The target was an HTH marR-type domain-containing protein from an unclassified Rhodococcus.

Target sequence: MTQYTVLLTLSDVPDMSGAQLARSCGVTQQSMAGVLNGLHRKRLIARQQSDTHGRVVLSNITSEGSLVLGRALIDVERVERTLAGSFTPEEHAAFCDFLVRTSAVFTGDALD

Starting nanobody, numbered sequentially along the chain: QVQLVESGGGLVQAGDSLRLSCAASGRTFSVHVMGWFRQALGKEREFVAVIGYSGEDTYYTDSVKGRFTISRDNAKNTVYLQMNSLKPEDTAVYYCARRHAFARYGGFGPEDYRYWGQGTQVTVSS

Predicted structure:
């Protein structure tokens, strides 16, 4: 399960719990918790508690997360046009995930 | 919640031009494929046009190619449909739609779209 997949899911559906995201992505809640922690450290998602039921934590993509996701998608599209070919769905997802994981926000360049 | 609001519909004469707008709410507009569909009275909703994330990739149903142009402004969270050389056959309610994040880019059916506007009526008289 990738950081890209979680960002893409949250871009589509706001206010998802860890349990909802785990079900949507077909993984355990423990696996999802690790991914969400990583995204939160990069400020690519925000968390808030819901007071509705047992203080469930809801995740949403941030403006920064949206920019990082959008850049990854556009960069992959540009590479496909340059090569006059298309990535397979697996290659596309892997490349987008690499770009999300290596975003400047995480590597400490955000101070610039 | 995501909201899509179409505007710009109206009654026009055959041969006229009309520009539809779709304002999208939400923080993720620039990462979504957007489309226009239309539904004539008594018919199923049909694909009209689709535009990719950057605005560079566009596709059209055959009956509108050369006459309609889809575009987007990611800074304004808006999708446009410029409709030139309108024909009575273009009479329909036009819907703006946002594709599923995981739908393959080449999908043109309504089942590939998660969020829809309420529609705007375009009527072309002969």
């Amino acid at each position: 399960m990738t950081q890209y997949t979680v960002l893409l899911t949250l871009s589509d559906v706001p206010d998802m719990s860890g349990a909802q995201l785990a079900r949507s992505c077909g993984v355990t809640q423990q696996s999802m918790a690790g991914v969400l922690n990583g995204l939160h450290r990069k400020r690519l998602i925000a968390r808030q508690q819901s007071d509705t039921h047992g203080r469930v934590v809801l995740s949403n993509i941030t403006s920064e997360g949206s920019l990082v996701l959008g850049r990854a998608l556009i960069d992959v599209e540009r590479v496909e046009r340059t090569l006059a070919g298309s990535f397979t769905p697996e290659e596309h997802a892997a490349f987008c995930d690499f770009l999300v994981r290596t975003s400047a926000v995480f590597t400490g360049d955000a101070l610039d | 919640q995501v909201q899509l609001v179409e505007s710009g519909g109206g009654l026009v004469q055959a041969g006229d031009s009309l520009r539809l707008s779709c304002a999208a709410s939400g923080r993720t507009f620039s990462v979504h494929v957007m489309g226009w569909f239309r539904q004539a009275l008594g018919k199923e909703r049909e694909f009209v046009a689709v535009i990719g994330y950057s605005g560079e990739d566009t596709y059209y149903t055959d009956s509108v190619k050369g006459r309609f142009t889809i575009s987007r402004d990611n800074a304004k969270n808006t999708v446009y449909l410029q409709m030139n050389s309108l024909k009575p056959e273009d009479t329909a309610v036009y819907y703006c739609a946002r594709r599923h994040a995981f739908a393959r880019y080449g999908g043109f059916g309504p089942e590939d779209y998660r969020y829809w506007g309420q529609g705007t009526q375009v009527t072309v008289s002969s």

All structures and effects on binding described here were computed, not measured.

The first candidate was R27Y/V31W, in CDR1. Arg27 lay against the target's Ile61 and Thr62 and hydrogen-bonded to Ile61 and Ser66, while Val31 rested on the target's Leu69. With these edits, the target was predicted to be held more weakly. No reliable pose emerged, so lost hydrogen bonding could not be distinguished from crowding by the tryptophan.

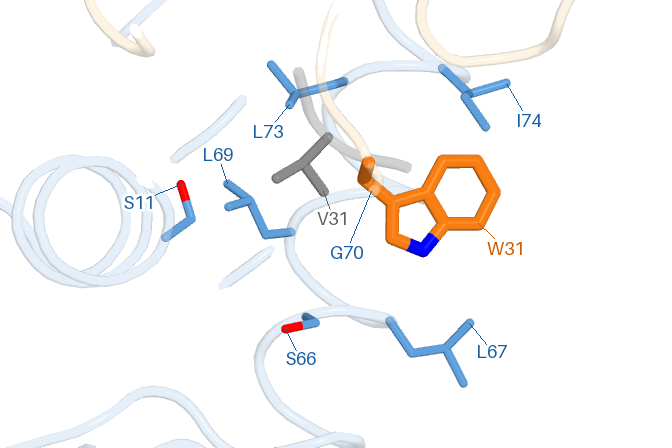
V31W near the target's Ser66, Leu69 and Leu73, with the old side chain in gray, the new one in orange and target residues in blue. Each close-up shows one of several predicted models, with close polar atoms joined by dashes; the description keeps to bonds found in a majority of the models.

V31I/Y53W enlarged two residues facing one target helix, Val31 on its Leu69 and CDR2's Tyr53 on its Leu73. Set against the current lead, still the starting design, this was a weaker binder in the prediction. It could not be placed with confidence, and neither edit could be blamed individually.

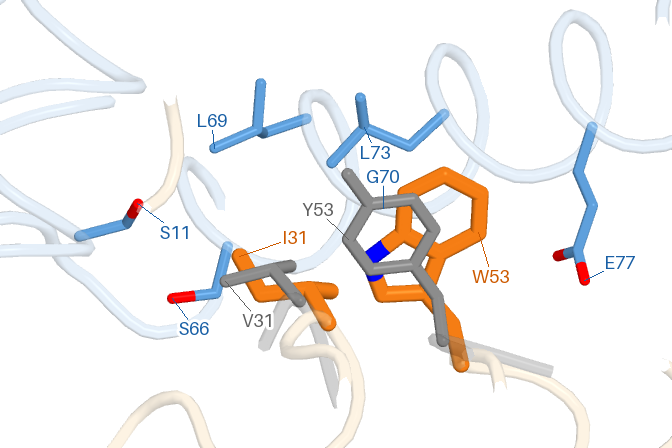
V31I/Y53W beside the target's Leu69, Leu73 and Glu77.

E56M/A101I changed CDR2's Glu56, salt-bridged to the target's Arg81, and CDR3's Ala101, which sat on the target's Leu8 and Asp12. Computed affinity was about the same, and the edits were not kept. Met56 only grazed Arg81, and Ile101 touched the same residues as the alanine. The binder's Arg98 lost a hydrogen bond and its Phe102 left Leu8, so the added bulk apparently bought nothing overall.

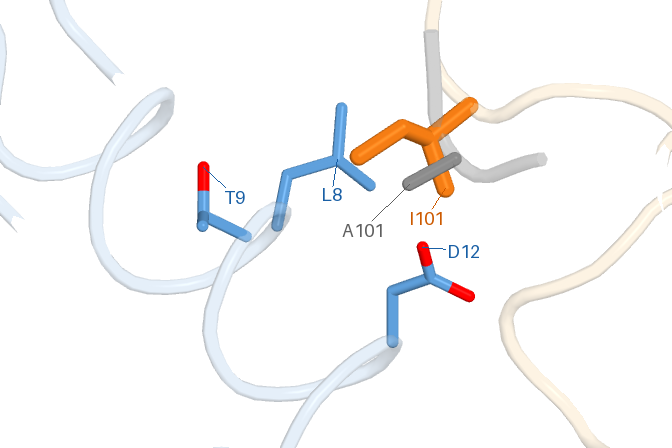
A101I against the target's Leu8, Thr9 and Asp12.

In H32E/R98W, both old residues hydrogen-bonded to the backbone of the target's Ser11, and Arg98 also engaged Asp12 through a hydrogen bond and a salt bridge. A looser hold on the target was predicted, with no dependable pose. Removing a positive charge and adding a negative one near an aspartate was a plausible cause.

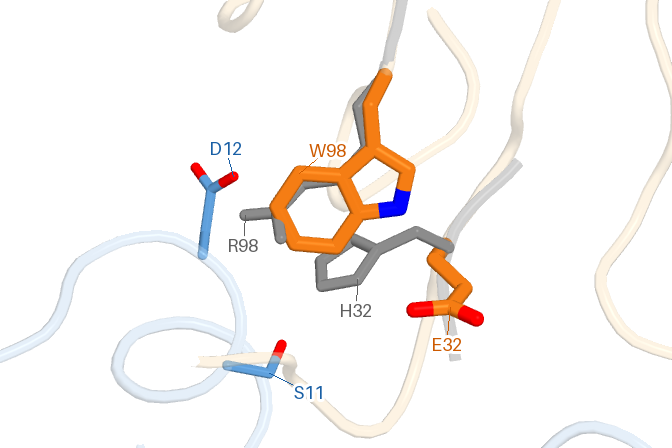
H32E/R98W laid onto the earlier design's pose, by the target's Ser11 and Asp12.

R98S/A101M shortened that same arginine and lengthened the alanine lying on the target's Leu8 and Asp12. The variant was modelled as a weaker binder than the current lead, and its position was uncertain. Serine probably could not reach the arginine's partners, though the methionine may also have mattered.

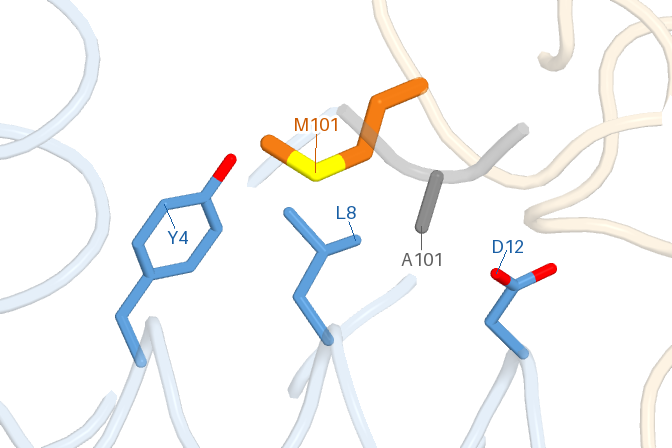
A101M laid onto the earlier design's pose, near the target's Tyr4, Leu8 and Asp12.

H100S/F102R altered CDR3 where His100 brushed the target's Asp12 and Phe102 covered its Leu8 and Thr9. The calculation gave a loss in affinity. Without a trustworthy pose, there were no contacts to explain it.

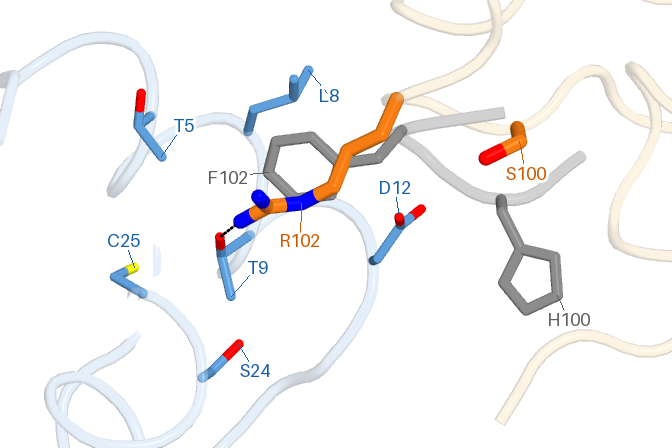
H100S/F102R among the target's Leu8, Thr9, Asp12 and Ser24.

F102R/Y105R again replaced the ring on the target's Leu8 and Thr9, this time along with Tyr105, which had no stable partner. The target was predicted to be held more tightly, and this became the current lead. Arg102 still lay on Leu8 but also hydrogen-bonded to the side chain and backbone of the target's Ser24, while Arg105 reached the backbone of its Phe87. In CDR2, Tyr53 and Ser54 gained backbone hydrogen bonds to the target's Glu77. Arginine seemed suited to position 102, offering a greasy stem for the leucine and a polar tip for the serine. The previous loss may therefore have come from H100S or from that particular pairing.

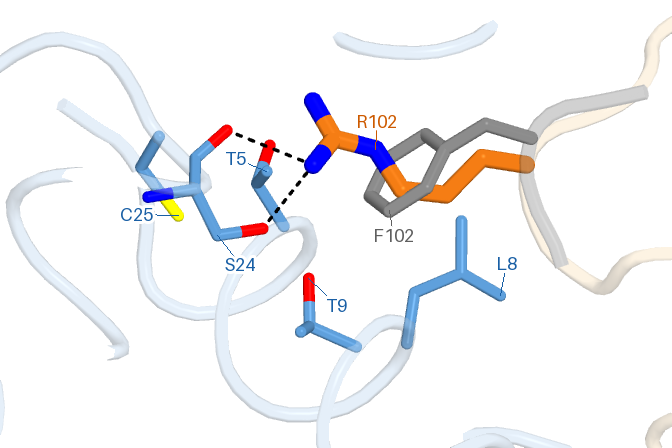
F102R with the target's Leu8, Thr9, Ser24 and Cys25.

R98Y/R114Y replaced two CDR3 arginines, each salt-bridged to the target's Asp12. Against the current lead, this was a far weaker binder by prediction. No convincing complex formed, perhaps because neutral rings could not stand in for the arginines' polar contacts.

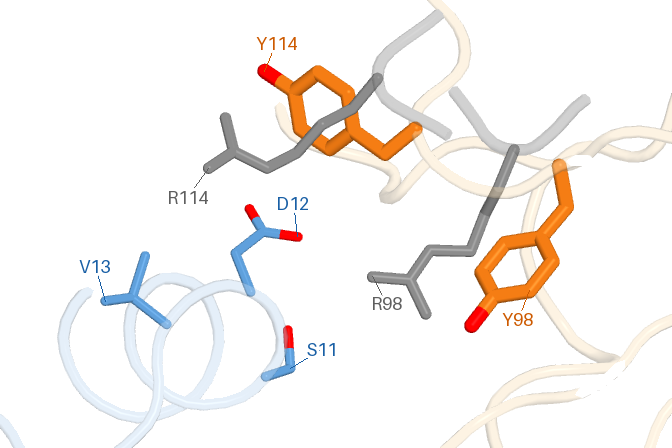
R98Y/R114Y around the target's Ser11, Asp12 and Val13.

E56Q/R104A neutralized Glu56, now paired with the target's Arg78 and Arg81, and trimmed Arg104, which lay against and hydrogen-bonded to the target's His92. Predicted affinity was essentially unchanged, and the lead stayed. Gln56 hydrogen-bonded to Arg81, Ala104 made no lasting contact, and the binder's Tyr53 and Ser54 lost their backbone bonds to Glu77. Neither charge appeared essential.

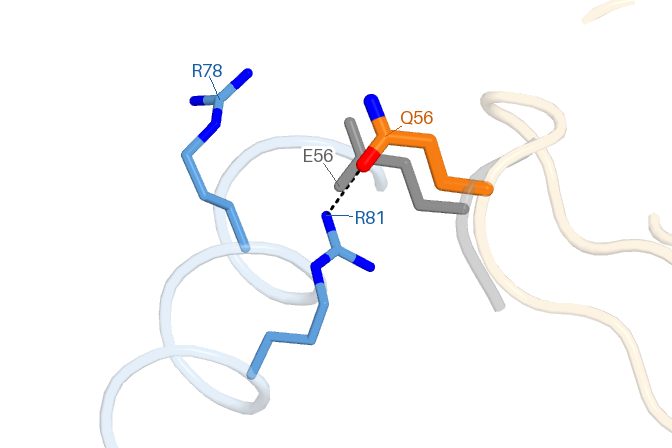
E56Q facing the target's Arg78 and Arg81.

R105G removed the side chain that hydrogen-bonded to the backbone of the target's Phe87. The target was expected to be held about equally tightly, so Arg105 remained. Glycine had no consistent contact, which suggested that the earlier gain owed more to Arg102 than to this hydrogen bond.

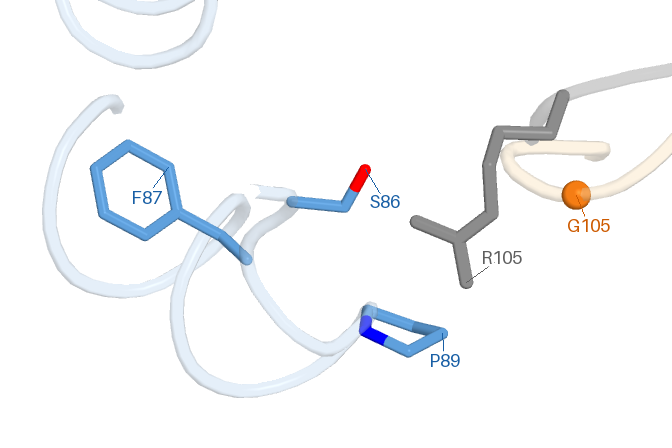
R105G near the target's Ser86, Phe87 and Pro89.

Y53W/D57S changed Tyr53, which lay across the target's Leu73 and Glu77, and Asp57, which was salt-bridged to the target's Arg81 but close to the like charge of Glu77. The variant was predicted to be a stronger binder and took over as the current lead. Trp53 kept the tyrosine's contacts, Ser57 hydrogen-bonded to Glu77, and the binder's Arg102 gained a bond to Thr9. Turning a repulsion into a hydrogen bond was the likeliest explanation, although the edits were not separated. Tryptophan was evidently acceptable here, so the loss with V31I/Y53W may have reflected Ile31 or the different background.

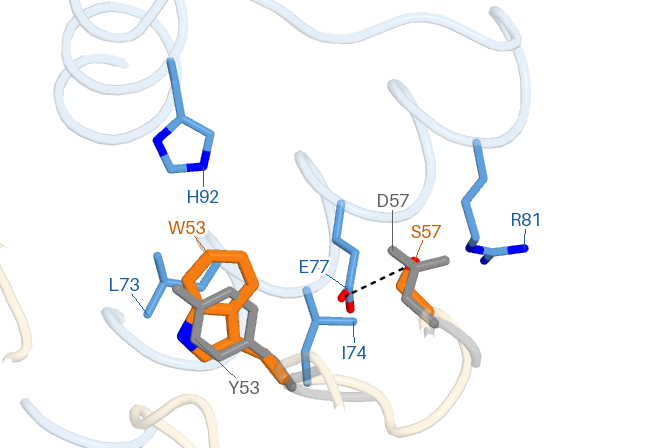
Y53W/D57S along the target's Leu73, Ile74, Glu77 and Arg81.

R114H replaced an arginine that by now only skimmed the target's Asp12 and Val13. The result was a computed gain in affinity, and the edit was carried forward. His114 settled against Asp12, while the binder's Arg102 gained packing on Thr9 and a backbone hydrogen bond to Asp12. Its Arg98 lost the salt bridge to Asp12, and its Tyr115 lost a hydrogen bond there. The compact ring may have let CDR3 seat itself better, with fit counting for more than charge.

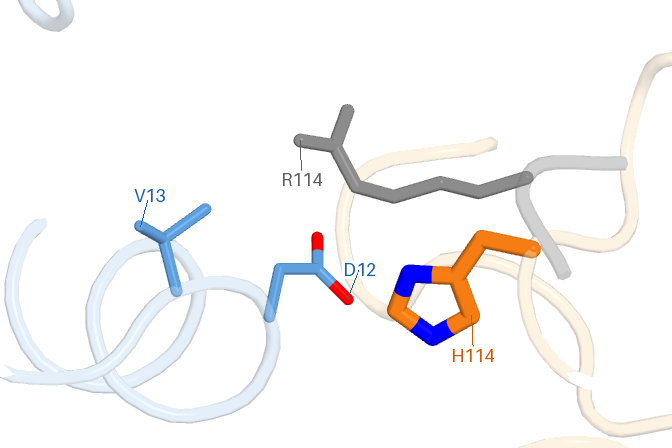
R114H next to the target's Asp12 and Val13.

S54A/S57N changed two CDR2 serines. Ser54 touched the target's Ile74 and hydrogen-bonded to Glu77, and Ser57, in the current lead, hydrogen-bonded to the target's Arg81. The modelled grip on the target weakened. Ala54 kept its packing and backbone bond but had no hydroxyl for Glu77. Asn57 pressed against Glu77 and Arg81, and the binder's Glu56 lost its salt bridge to Arg81. Small hydroxyl side chains seemed to suit this charged stretch better.

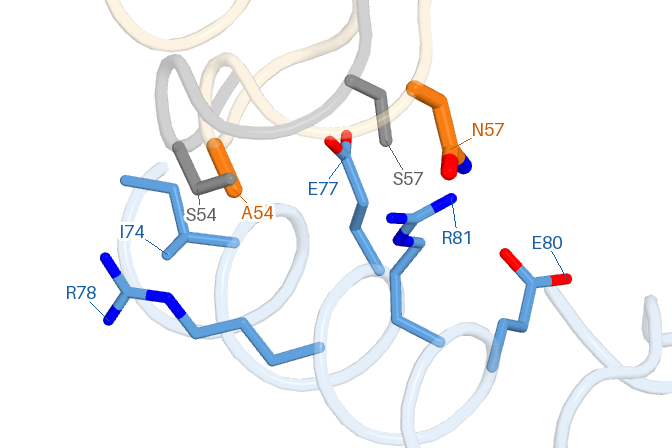
S54A/S57N beside the target's Ile74, Glu77 and Arg81.

R98Y, on its own, replaced an arginine whose remaining contact was a hydrogen bond to the backbone of the target's Ser11. The variant was predicted to be a much weaker binder than the current lead and had no credible pose. This isolated position 98 as sensitive even without its salt bridge. The arginine may both reach Ser11 and support the shape of CDR3.

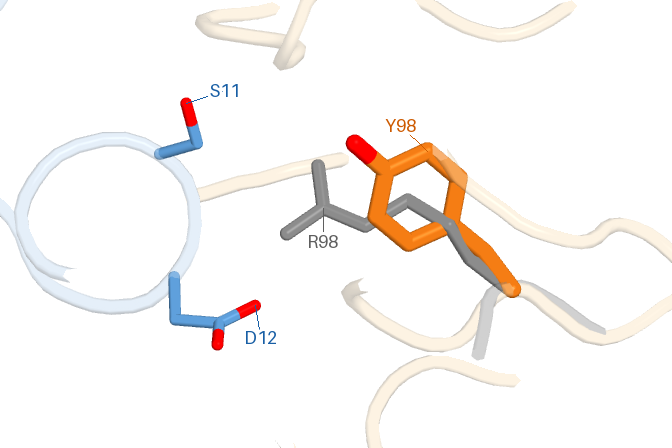
R98Y laid onto the earlier design's pose, by the target's Ser11 and Asp12.

S54I/R98H exchanged the serine on the target's Ile74 and Glu77, together with the arginine bonded to its Ser11. Predicted affinity fell sharply, and the binder could not be placed reliably. Losing Arg98 might have been enough, so the cost of Ile54 remained unknown.

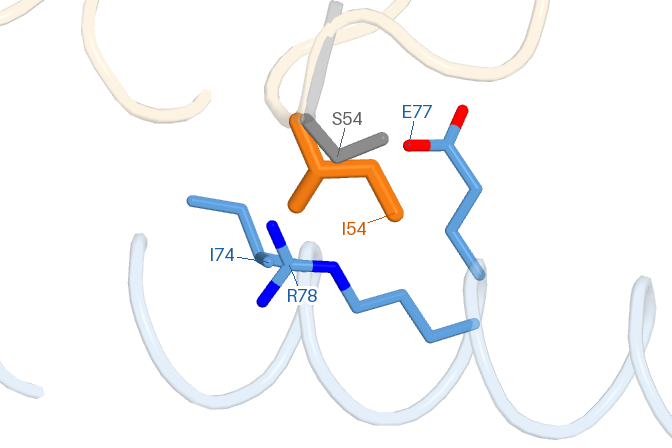
S54I laid onto the earlier design's pose, near the target's Ile74, Glu77 and Arg78.

G55K added a long side chain in CDR2, where Gly55 only just reached the target's Glu77. With it, the target was predicted to be held less tightly. Lys55 found no steady partner, and the neighbouring Ser54 slipped off the target's Ile74, although the binder's Ser57 bonded to Glu77 and its Arg98 regained the Asp12 salt bridge. The loop may need glycine's backbone freedom here.

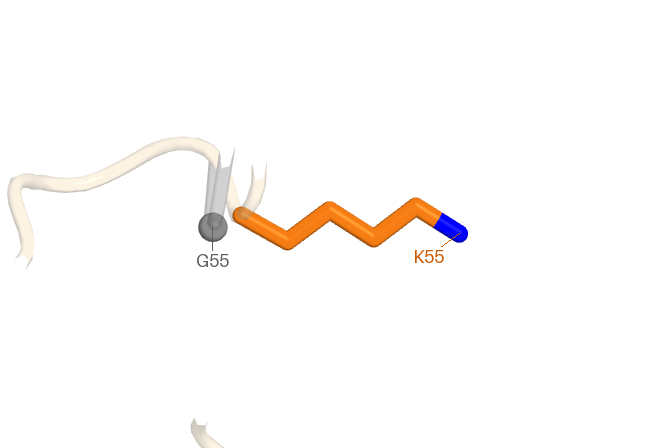
G55K, with no target residue close enough to be drawn.

G52H/H100R changed two marginal contacts, Gly52 near the target's Glu77 and His100 near its Asp12. The variant was modelled as a stronger binder than the current lead and replaced it. His52 still hardly touched Glu77, but Arg100 packed against Asp12, and the binder's Ser57 gained side-chain and backbone hydrogen bonds to Glu77. A long, positive side chain plausibly suited the aspartate, though no salt bridge appeared and His52 may have helped by reshaping CDR2.

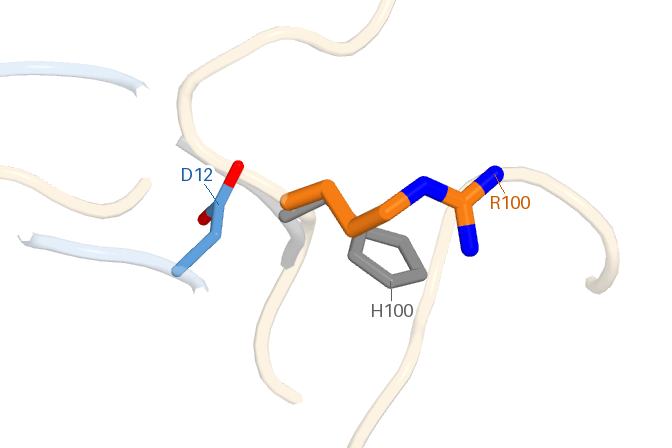
H100R against the target's Asp12.

That candidate was the best overall, carrying G52H/Y53W/D57S/H100R/F102R/Y105R/R114H. It had a confidently modelled interface and was predicted to bind far better than the starting design.

Final sequence: QVQLVESGGGLVQAGDSLRLSCAASGRTFSVHVMGWFRQALGKEREFVAVIHWSGESTYYTDSVKGRFTISRDNAKNTVYLQMNSLKPEDTAVYYCARRRARARRGGFGPEDYHYWGQGTQVTVSS

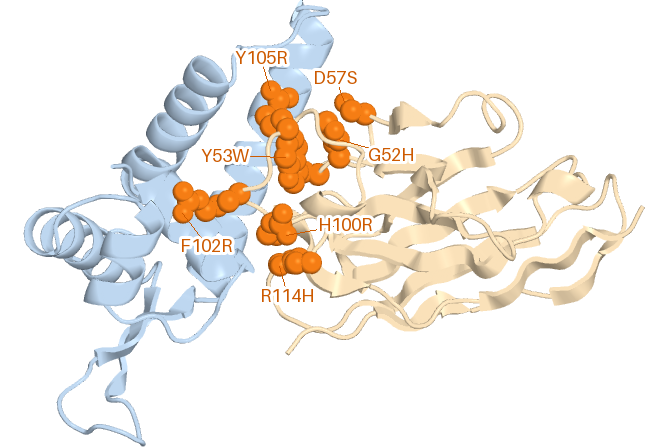
The whole final complex, with the target in pale blue, the binder in pale orange and the side chains that differ from the start as orange spheres.

The predictions favored a binder that gripped two main patches. Around the target's Leu8, Thr9, Ser11 and Asp12, CDR3 did best with Arg98 bonded to the Ser11 backbone, Arg102 lying across Leu8 to reach Ser24, and Arg100 and a compact His114 against Asp12. Along the helix from the target's Leu69 to Arg81, the predictions favored a modest Val31 on Leu69, an aromatic residue at 53 on Leu73, and small hydroxyl side chains at 54 and 57 for Glu77. Charges at binder positions 56, 104 and 105 appeared dispensable.

The computed results argued most strongly against replacing Arg98, since every candidate that did so fared worse. They also disfavored lysine in place of Gly55 and, less certainly because the edits came in pairs, extra bulk at 31 and acidic binder residues beside the target's Asp12 or Glu77.